# Fitting a minibinder to bacterial tRNA-specific adenosine deaminase

How do you cover an oily patch ringed by charges? This site on bacterial tRNA-specific adenosine deaminase presents a helix whose aromatic rings lie among lysine, arginine and glutamate side chains. A binder has to shield the rings from water while accommodating their polar neighbours.

Target sequence: MNIEKDIFFMKQALREARQAYDEDEVPVGCVIVKDNKIIARGHNTIEKLQDPTAHAEILCIGAAAQYLENWRLVDTVLYCTLEPCLMCAGAIQQARVRRIVWAAPDLRLGAGGSWINVFTEKHPFHRVECFSGICREESEQLMKQFFIEKRKEKREK

Starting binder, 73 residues: RATARALAAGDEGVTNEELFDLLDELIRAYPDNPDFAFYREFFQETRKIFSPLFFFEMMRNNVPVDLDEFARQ

In silico complex, binder last:
């Protein structure tokens, strides 16, 4: 509920997204926070690892679980620069994340309302609080820049 | 040092200029830690949103250096 804190942490997720950009990955970044401390960070590494599940959120959840020595990420907030897909939304629910915040919508595959809304569905044992739009324009611009560069590279080949 | 002590004590009177000077000091003290250069650029982008005290409190919790110990030197 503190928008200043949400902006602070989303910009940290955007730092991770810029690292993905520099690694020629779709620029999605994620941080997980507990008690105002970032306990995990990650970014998209699908191409580098040739792993279709290597999304920023998945890597972050694994790292946070390792940090906490607990697969239940109780009282954590996950900040992601892009709306989670169906796979990541399921992982977020499984991990008992209290709150998710995302910057930009994913109109094609977003499971927080753009394509489907998994978080309004009744979950047997956990409900995730959702908030969207924090740093949306900055995230959208980074995504747009990435795909403009990819089209330019494709045309030059 | 003196700015770090003031912020650690909750001083709301620290100026943006003083926080930039502290960040420059931290960059020089910890040249192998890229976080302080990041936080300097981050503050430059966000100084109209965040007070120096708020920014320091959030940064303190998120760097691998004990800024209270740094302040005591």
């Amino acid at each position: 509920m503190n928008i200043e804190k949400d902006i602070f942490f989303m910009k940290q997720a955007l730092r991770e997204a810029r690292q993905a950009y520099d690694e020629d990955e779709v620029p999605v970044g994620c941080v997980i926070v507990k008690d105002n401390k970032i306990i995990a960070r990650g970014h998209n590494t699908i191409e580098k690892l040739q792993d279709p599940t290597a999304h920023a959120e998945i890597l972050c959840i694994g790292a946070a679980a390792q940090y906490l020595e607990n697969w239940r990420l109780v009282d954590t907030v996950l900040y992601c620069t892009l709306e989670p897909c169906l796979m990541c939304a399921g992982a977020i629910q499984q991990a008992r994340v209290r709150r998710i915040v995302w910057a930009a919508p994913d109109l094609r595959l977003g499971a927080g309302g753009s394509w489907i809304n998994v978080f309004t569905e009744k979950h047997p044992f956990h409900r995730v609080e959702c908030f969207s739009g924090i740093c949306r324009e900055e995230s959208e611009q980074l995504m747009k820049q990435f795909f403009i560069e990819k089209r330019k590279e494709k045309r030059e080949k | 040092r003196a700015t770090a002590r003031a912020l650690a004590a909750g001083d709301e009177g620290v100026t943006n200029e003083e926080l930039f000077d502290l960040l420059d000091e931290l960059i020089r003290a910890y040249p192998d830690n890229p976080d302080f250069a990041f936080y300097r650029e981050f503050f430059q982008e966000t100084r109209k949103i965040f007070s120096p005290l708020f920014f320091f409190e959030m940064m303190r919790n998120n760097v691998p250096v004990d800024l209270d110990e740094f302040a005591r030197q």

Every structure and binding outcome here is computed, and none is measured. Each mutant carries one or two swaps and is compared with the parent, the best design so far.

## The binder's third and fourth helices

Mutant 1 changes aspartate 35 to lysine and methionine 58 to leucine. The aspartate, in helix 3, forms a salt bridge with target Arg15; the methionine, in helix 4, rests against target Lys5, Phe8 and Phe9. Does binding get better or worse?

Prediction: Far worse. No reliable bound arrangement emerges. Reversing the charge beside an arginine may contribute, but the swaps' effects cannot be separated.

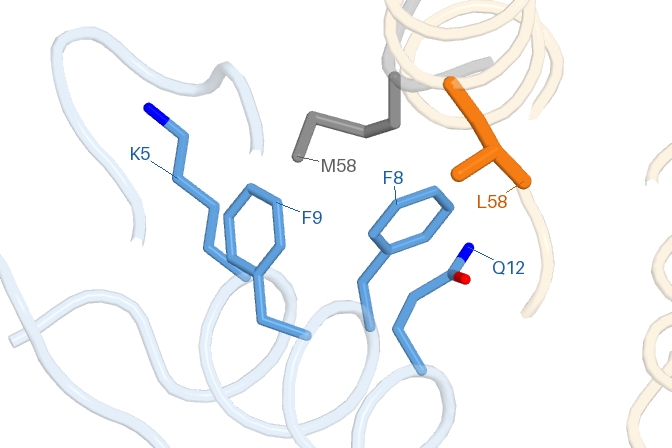
Methionine 58 to leucine, overlaid on the parent's pose near target Lys5, Phe8 and Phe9, with the old side chain gray, the new orange and the target blue. The close-ups each come from a single predicted structure, whose polar contacts are dashed; the description keeps to bonds found in a majority of the models.

Mutant 2 changes phenylalanine 42 to methionine in helix 3, where the ring meets target Phe8 and Lys11. What outcome would you expect?

Prediction: Greatly improved, making this the new parent. The methionine keeps both contacts and adds target Gln12, perhaps because a flexible chain fits better than a rigid ring. Binder Glu45 also ends up near the similarly charged target Glu138.

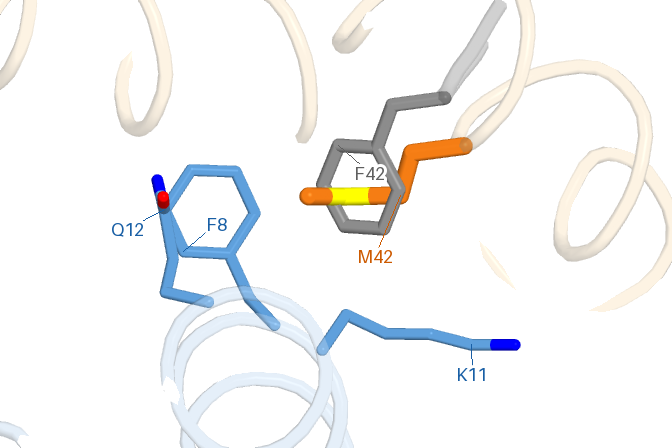
Phenylalanine 42 to methionine, beside target Phe8, Lys11 and Gln12.

Mutant 3 changes tyrosine 39 to threonine and isoleucine 49 to methionine. The tyrosine, in helix 3, lies against target Phe8 and Gln12, hydrogen-bonding to the latter; the loop isoleucine grazes target Glu4 and Ile7. Is binding preserved?

Prediction: No, it is sharply reduced. The methionine settles against target Ile7, but the threonine makes no lasting contact. Losing the tyrosine's reach is a plausible, unisolated cause.

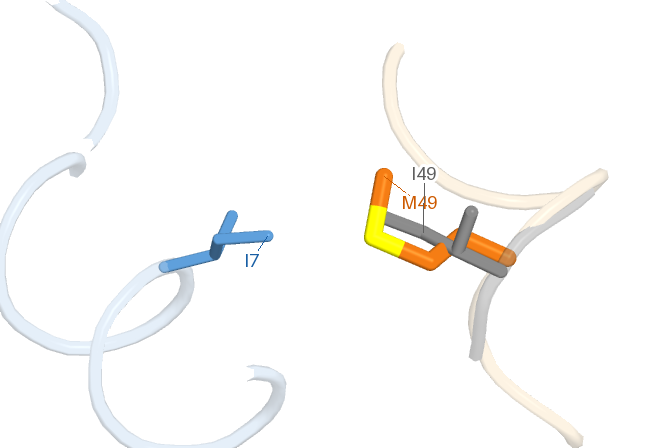
Isoleucine 49 to methionine, beside target Ile7.

Mutant 4 changes methionine 58 to arginine, over target Lys5, Phe8 and Phe9. Would this help or hurt binding?

Prediction: It hurts greatly. The arginine still meets target Phe8 but loses Phe9 and brings positive charge near Lys5. Repulsion and poorer nonpolar coverage probably both matter.

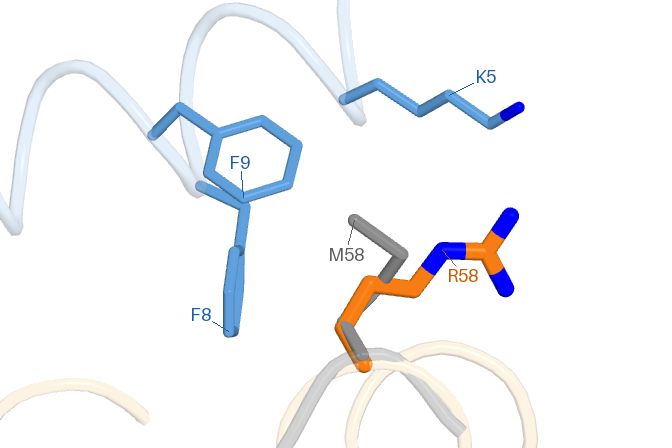
Methionine 58 to arginine, among target Lys5, Phe8 and Phe9.

## The rim and the target's loop

Mutant 5 changes isoleucine 49 to valine and asparagine 61 to alanine. The isoleucine skims target Glu4 and Ile7, and the asparagine, in helix 4, skims target Asn36 and Lys37. A colleague expects weaker binding. Do you agree?

Prediction: No, binding is stronger, and both swaps enter the parent. The valine brushes only target Glu4, while the alanine keeps the asparagine's faint contacts. These contacts do not explain the gain.

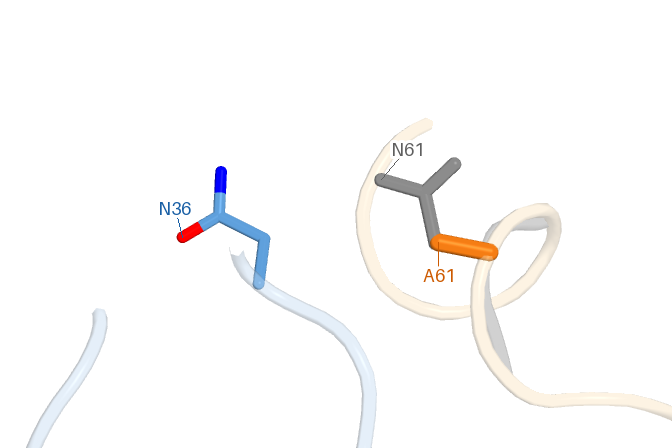
Asparagine 61 to alanine, beside target Asn36.

Mutant 6 changes tyrosine 39 to arginine and asparagine 62 to alanine. The tyrosine engages target Phe8 and Gln12; the asparagine, in helix 4, touches target Ile38 and hydrogen-bonds to the backbone there and at Asn36. Better or worse than the parent?

Prediction: Much worse, with no dependable placement on the target. Alanine's side chain cannot hydrogen-bond and arginine lacks an aromatic ring, so either swap could be responsible.

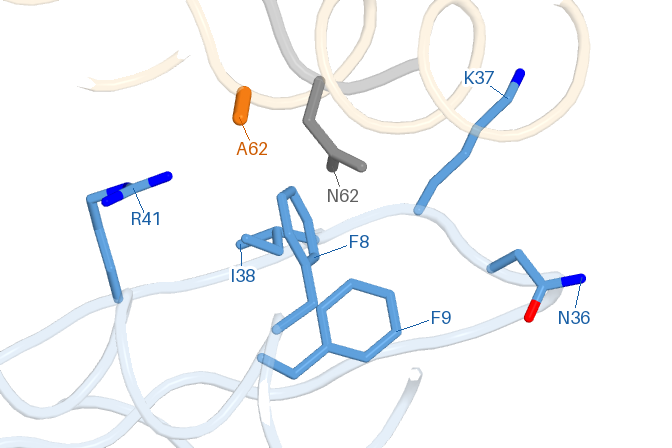
Asparagine 62 to alanine, near target Asn36, Lys37 and Ile38.

## Along the target's helix

Mutant 7 changes aspartate 35 to phenylalanine, replacing the salt-bridge partner of target Arg15. How should binding compare?

Prediction: Likely impaired. The ring lies against target Arg15 and Arg41, but apparently this does not repay the lost charge pairing.

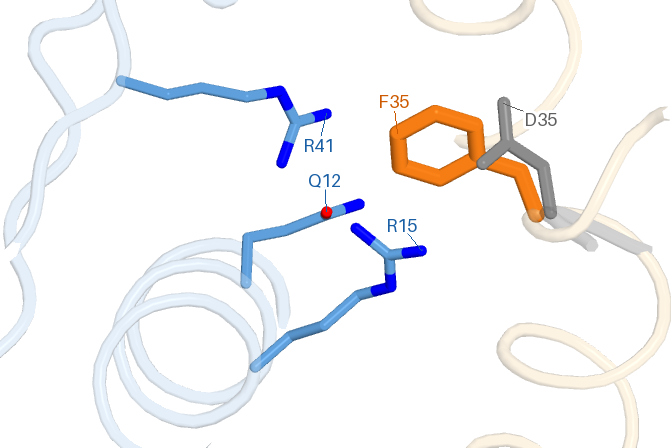
Aspartate 35 to phenylalanine, near target Arg15 and Arg41.

Mutant 8 changes tyrosine 39 to asparagine and methionine 42 to tryptophan. Both old residues contact target Phe8 and Gln12, and the methionine also meets Lys11. Does binding hold up?

Prediction: No, it falls steeply, and the complex is uncertain. Asparagine may be too short, tryptophan too bulky, or both.

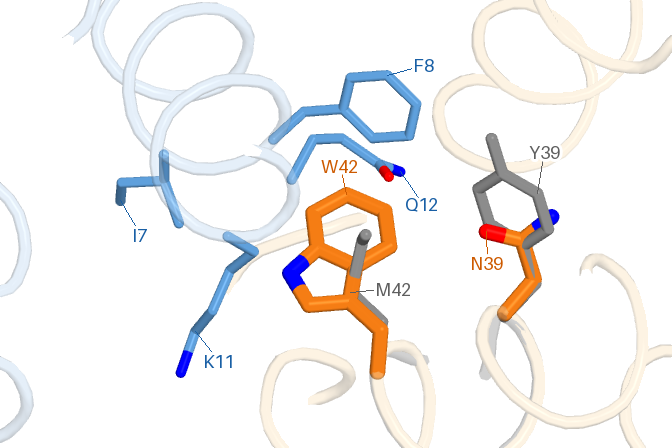
Tyrosine 39 to asparagine and methionine 42 to tryptophan, near target Phe8, Lys11 and Gln12.

Mutant 9 changes phenylalanine 54 to tyrosine in helix 4, against target Glu4 and Lys5. Would an added hydroxyl make binding worse or better?

Prediction: Far worse. The ring keeps target Glu4, which binder Val49 now also presses against, but loses Lys5. The hydroxyl may be awkward to accommodate, though such modest contact changes hardly explain the size of the drop.

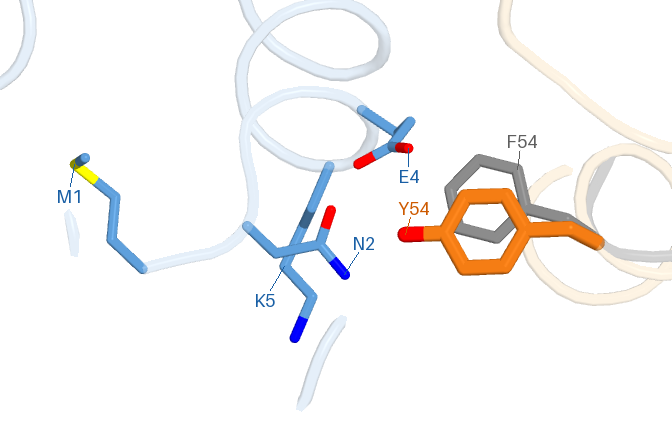
Phenylalanine 54 to tyrosine, beside target Glu4 and Lys5.

Mutant 10 changes methionine 42 to tryptophan and valine 49 to serine. The methionine spans target Phe8, Lys11 and Gln12; the valine just reaches target Glu4. Is a colleague justified in expecting poorer binding?

Prediction: Yes, much poorer, without a convincing bound structure. Tryptophan's bulk is again a suspect, although neither mutant containing it tests it alone.

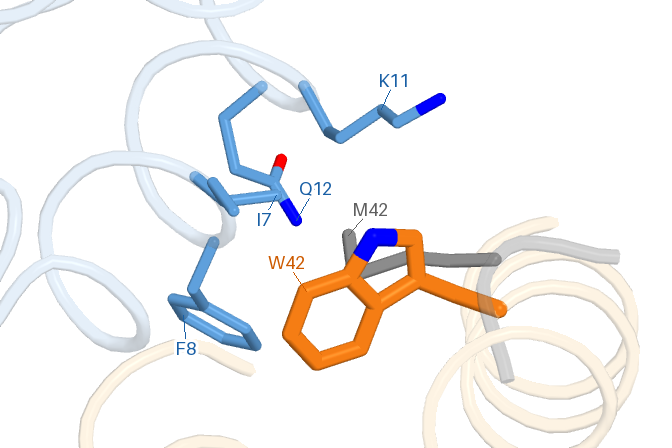
Methionine 42 to tryptophan, near target Ile7, Phe8, Lys11 and Gln12.

## Around the target's aromatic patch

Mutant 11 changes methionine 58 to tyrosine and asparagine 62 to phenylalanine. The methionine covers target Lys5, Phe8 and Phe9, while the asparagine bonds to the target backbone at Asn36 and Ile38. Does binding strengthen or weaken?

Prediction: It weakens greatly, and the binder finds no clear position. The rings may crowd the interface, and phenylalanine cannot replace the amide's hydrogen bonds.

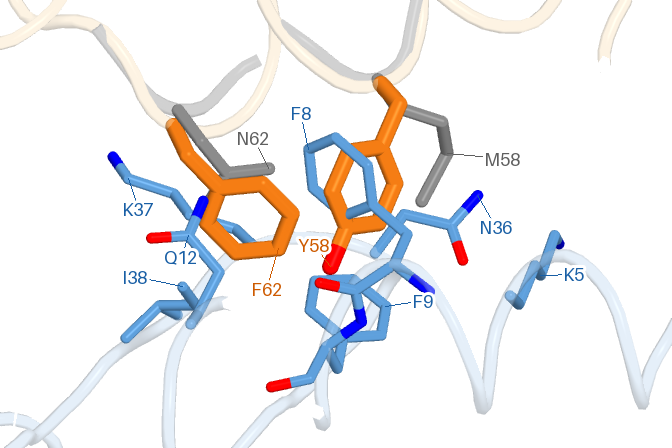
Methionine 58 to tyrosine and asparagine 62 to phenylalanine, overlaid on the parent's pose near target Phe8, Phe9, Asn36 and Ile38.

Mutant 12 changes methionine 42 to serine, opposite target Phe8, Lys11 and Gln12. What is your forecast?

Prediction: Severely impaired binding. The serine only grazes target Lys11, which binder Phe38 now contacts. A small polar side chain probably leaves this space underfilled.

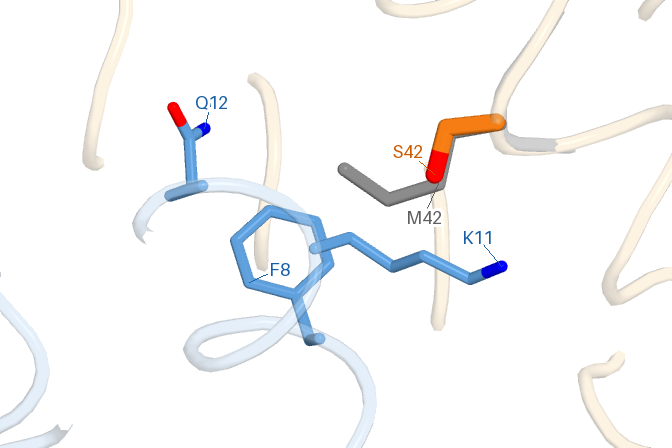
Methionine 42 to serine, facing target Phe8, Lys11 and Gln12.

Mutant 13 changes proline 34 to aspartate and methionine 58 to glutamine. The proline, in helix 3, scarcely reaches target Arg15; the methionine sits against target Lys5, Phe8 and Phe9. Is binding maintained?

Prediction: No, it is greatly reduced. The aspartate forms a salt bridge with target Arg15, and the glutamine touches target Phe8 and hydrogen-bonds to Asn36. However, binder Phe55 loses target Phe8. The new polar links seemingly cannot offset the lost nonpolar contact.

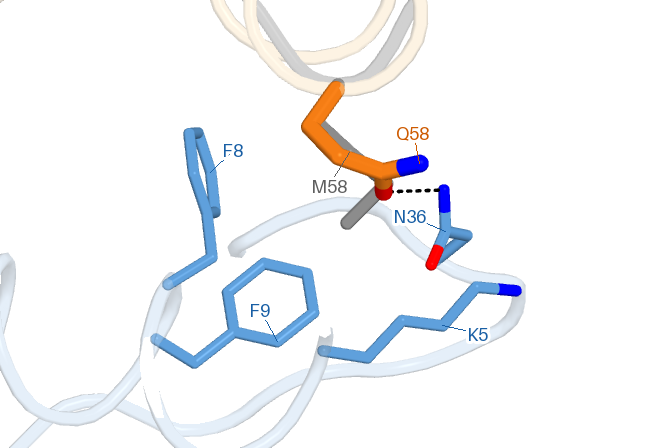
Methionine 58 to glutamine, near target Lys5, Phe8, Phe9 and Asn36.

## The binder's third helix and adjoining loop

Mutant 14 changes glutamate 45 to lysine. This helix 3 glutamate pairs with target Lys11 but also lies near target Glu138. Would reversing its charge hurt or help?

Prediction: It hurts. The lysine finds no stable partner, and binder Met42 loses target Gln12. The salt bridge appears to be worth more than relief from the nearby negative charge.

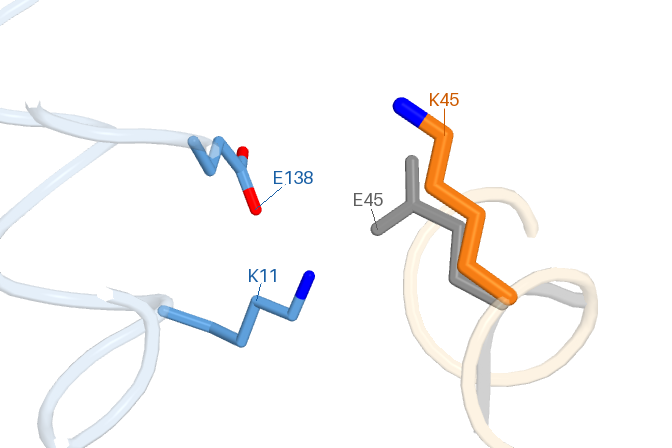
Glutamate 45 to lysine, near target Lys11 and Glu138.

Mutant 15 changes methionine 42 to threonine, again opposite target Phe8, Lys11 and Gln12. Your colleague thinks binding will suffer. Will it?

Prediction: Yes, severely. The threonine retains only target Lys11, and binder Asn62 no longer nestles against target Ile38. As with serine, insufficient reach is the likely problem.

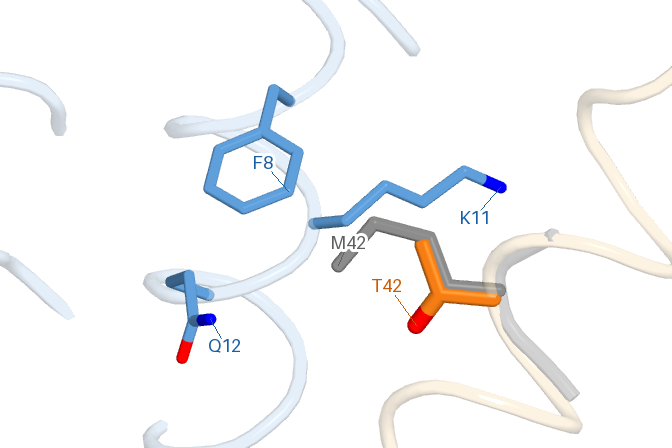
Methionine 42 to threonine, facing target Phe8, Lys11 and Gln12.

Mutant 16 changes phenylalanine 50 to isoleucine in the loop, where the ring contacts target Glu4, Ile7 and Phe8. Is binding better or worse?

Prediction: Better, and this becomes the parent. The isoleucine keeps the same partners. Binder Thr46 now meets target Lys11, binder Val49 meets target Ile7, and binder Ser51 gains a backbone hydrogen bond with target Glu4. The smaller side chain may let the loop settle closer.

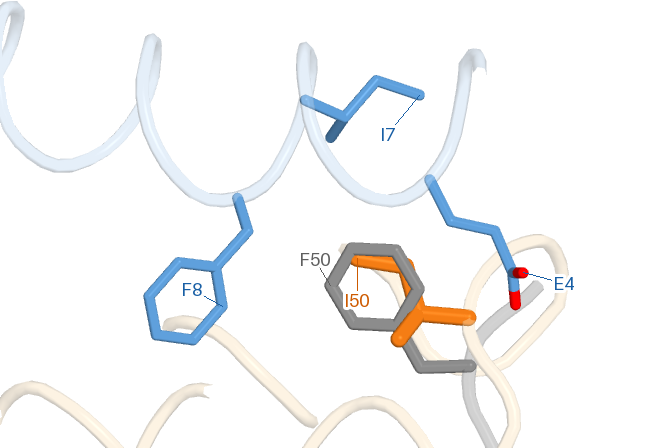
Phenylalanine 50 to isoleucine, beside target Glu4, Ile7 and Phe8.

## The target's arginine edge

Mutant 17 changes phenylalanine 38 to glutamate in helix 3, where the ring leans on target Gln12 and Arg15. What do you expect relative to the parent?

Prediction: Greatly impaired binding. The glutamate contacts target Arg15 and forms a salt bridge, but binder Asp35 loses its own. Target Gln12 also loses its hydrogen bond to binder Tyr39 and its contact with binder Met42. The new pairing seems to disrupt an existing network.

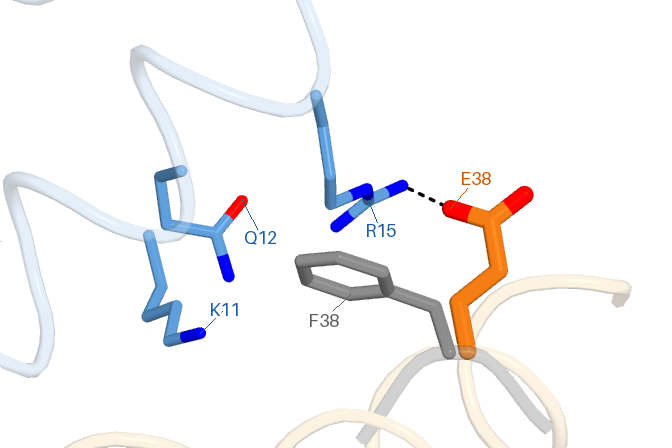
Phenylalanine 38 to glutamate, near target Lys11, Gln12 and Arg15.

Mutant 18 changes aspartate 35 to tryptophan, at the salt bridge with target Arg15. Is binding preserved?

Prediction: No, it is reduced. The tryptophan rests on target Arg15 and Arg41, while binder Met42 loses target Gln12. As with phenylalanine, aromatic contact seems a poor substitute for negative charge here.

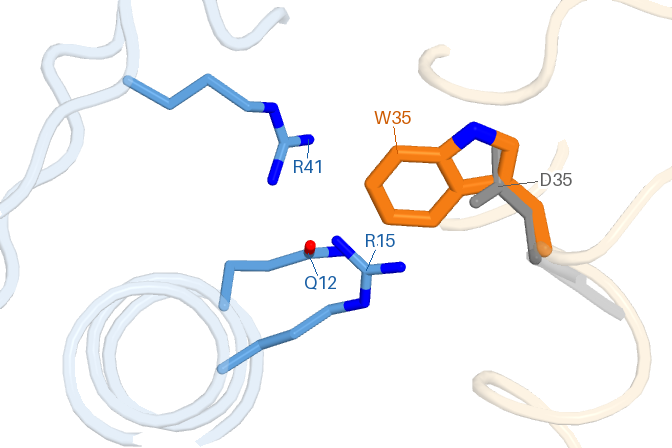
Aspartate 35 to tryptophan, near target Gln12, Arg15 and Arg41.

## The whole interface

The best design is mutant 16, predicted to bind far better than the start, with a confidently modelled interface. It carries phenylalanine 42 to methionine, isoleucine 49 to valine, phenylalanine 50 to isoleucine and asparagine 61 to alanine.

Final sequence: RATARALAAGDEGVTNEELFDLLDELIRAYPDNPDFAFYREMFQETRKVISPLFFFEMMRANVPVDLDEFARQ

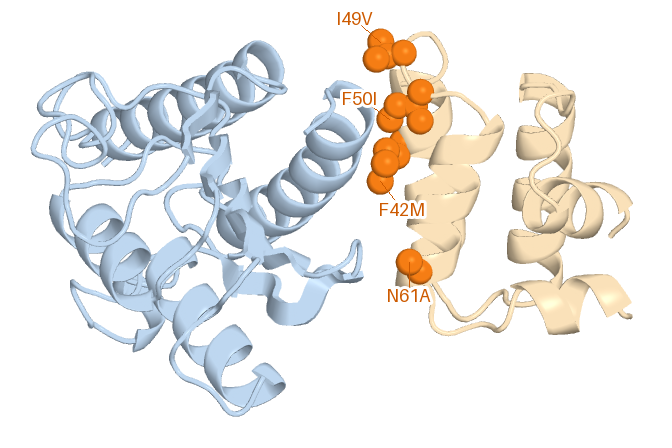
The final complex, with the target pale blue, the binder pale orange and side chains that differ from the start as orange spheres.

What does this target want? The predictions favor a fitted, largely nonpolar cover around target Phe8, supplied by binder Tyr39, Met42, Ile50, Phe55 and Met58 and flanked by Phe38 and Phe54. Flexible methionine suits binder positions 42 and 58, and isoleucine outperforms phenylalanine at 50.

Around that core, they favor binder Asp35 and Glu45 opposite target Arg15 and Lys11. The hydrogen bonds from binder Tyr39 and Asn62 also look worth keeping, although neither residue is swapped alone.

On the binder, the predictions argue against short polar side chains or rings at 42, positive charge at 45 or 58, aromatics at 35, an added hydroxyl at 54 and glutamate at 38. They disfavor gaining a salt bridge at the expense of established packing.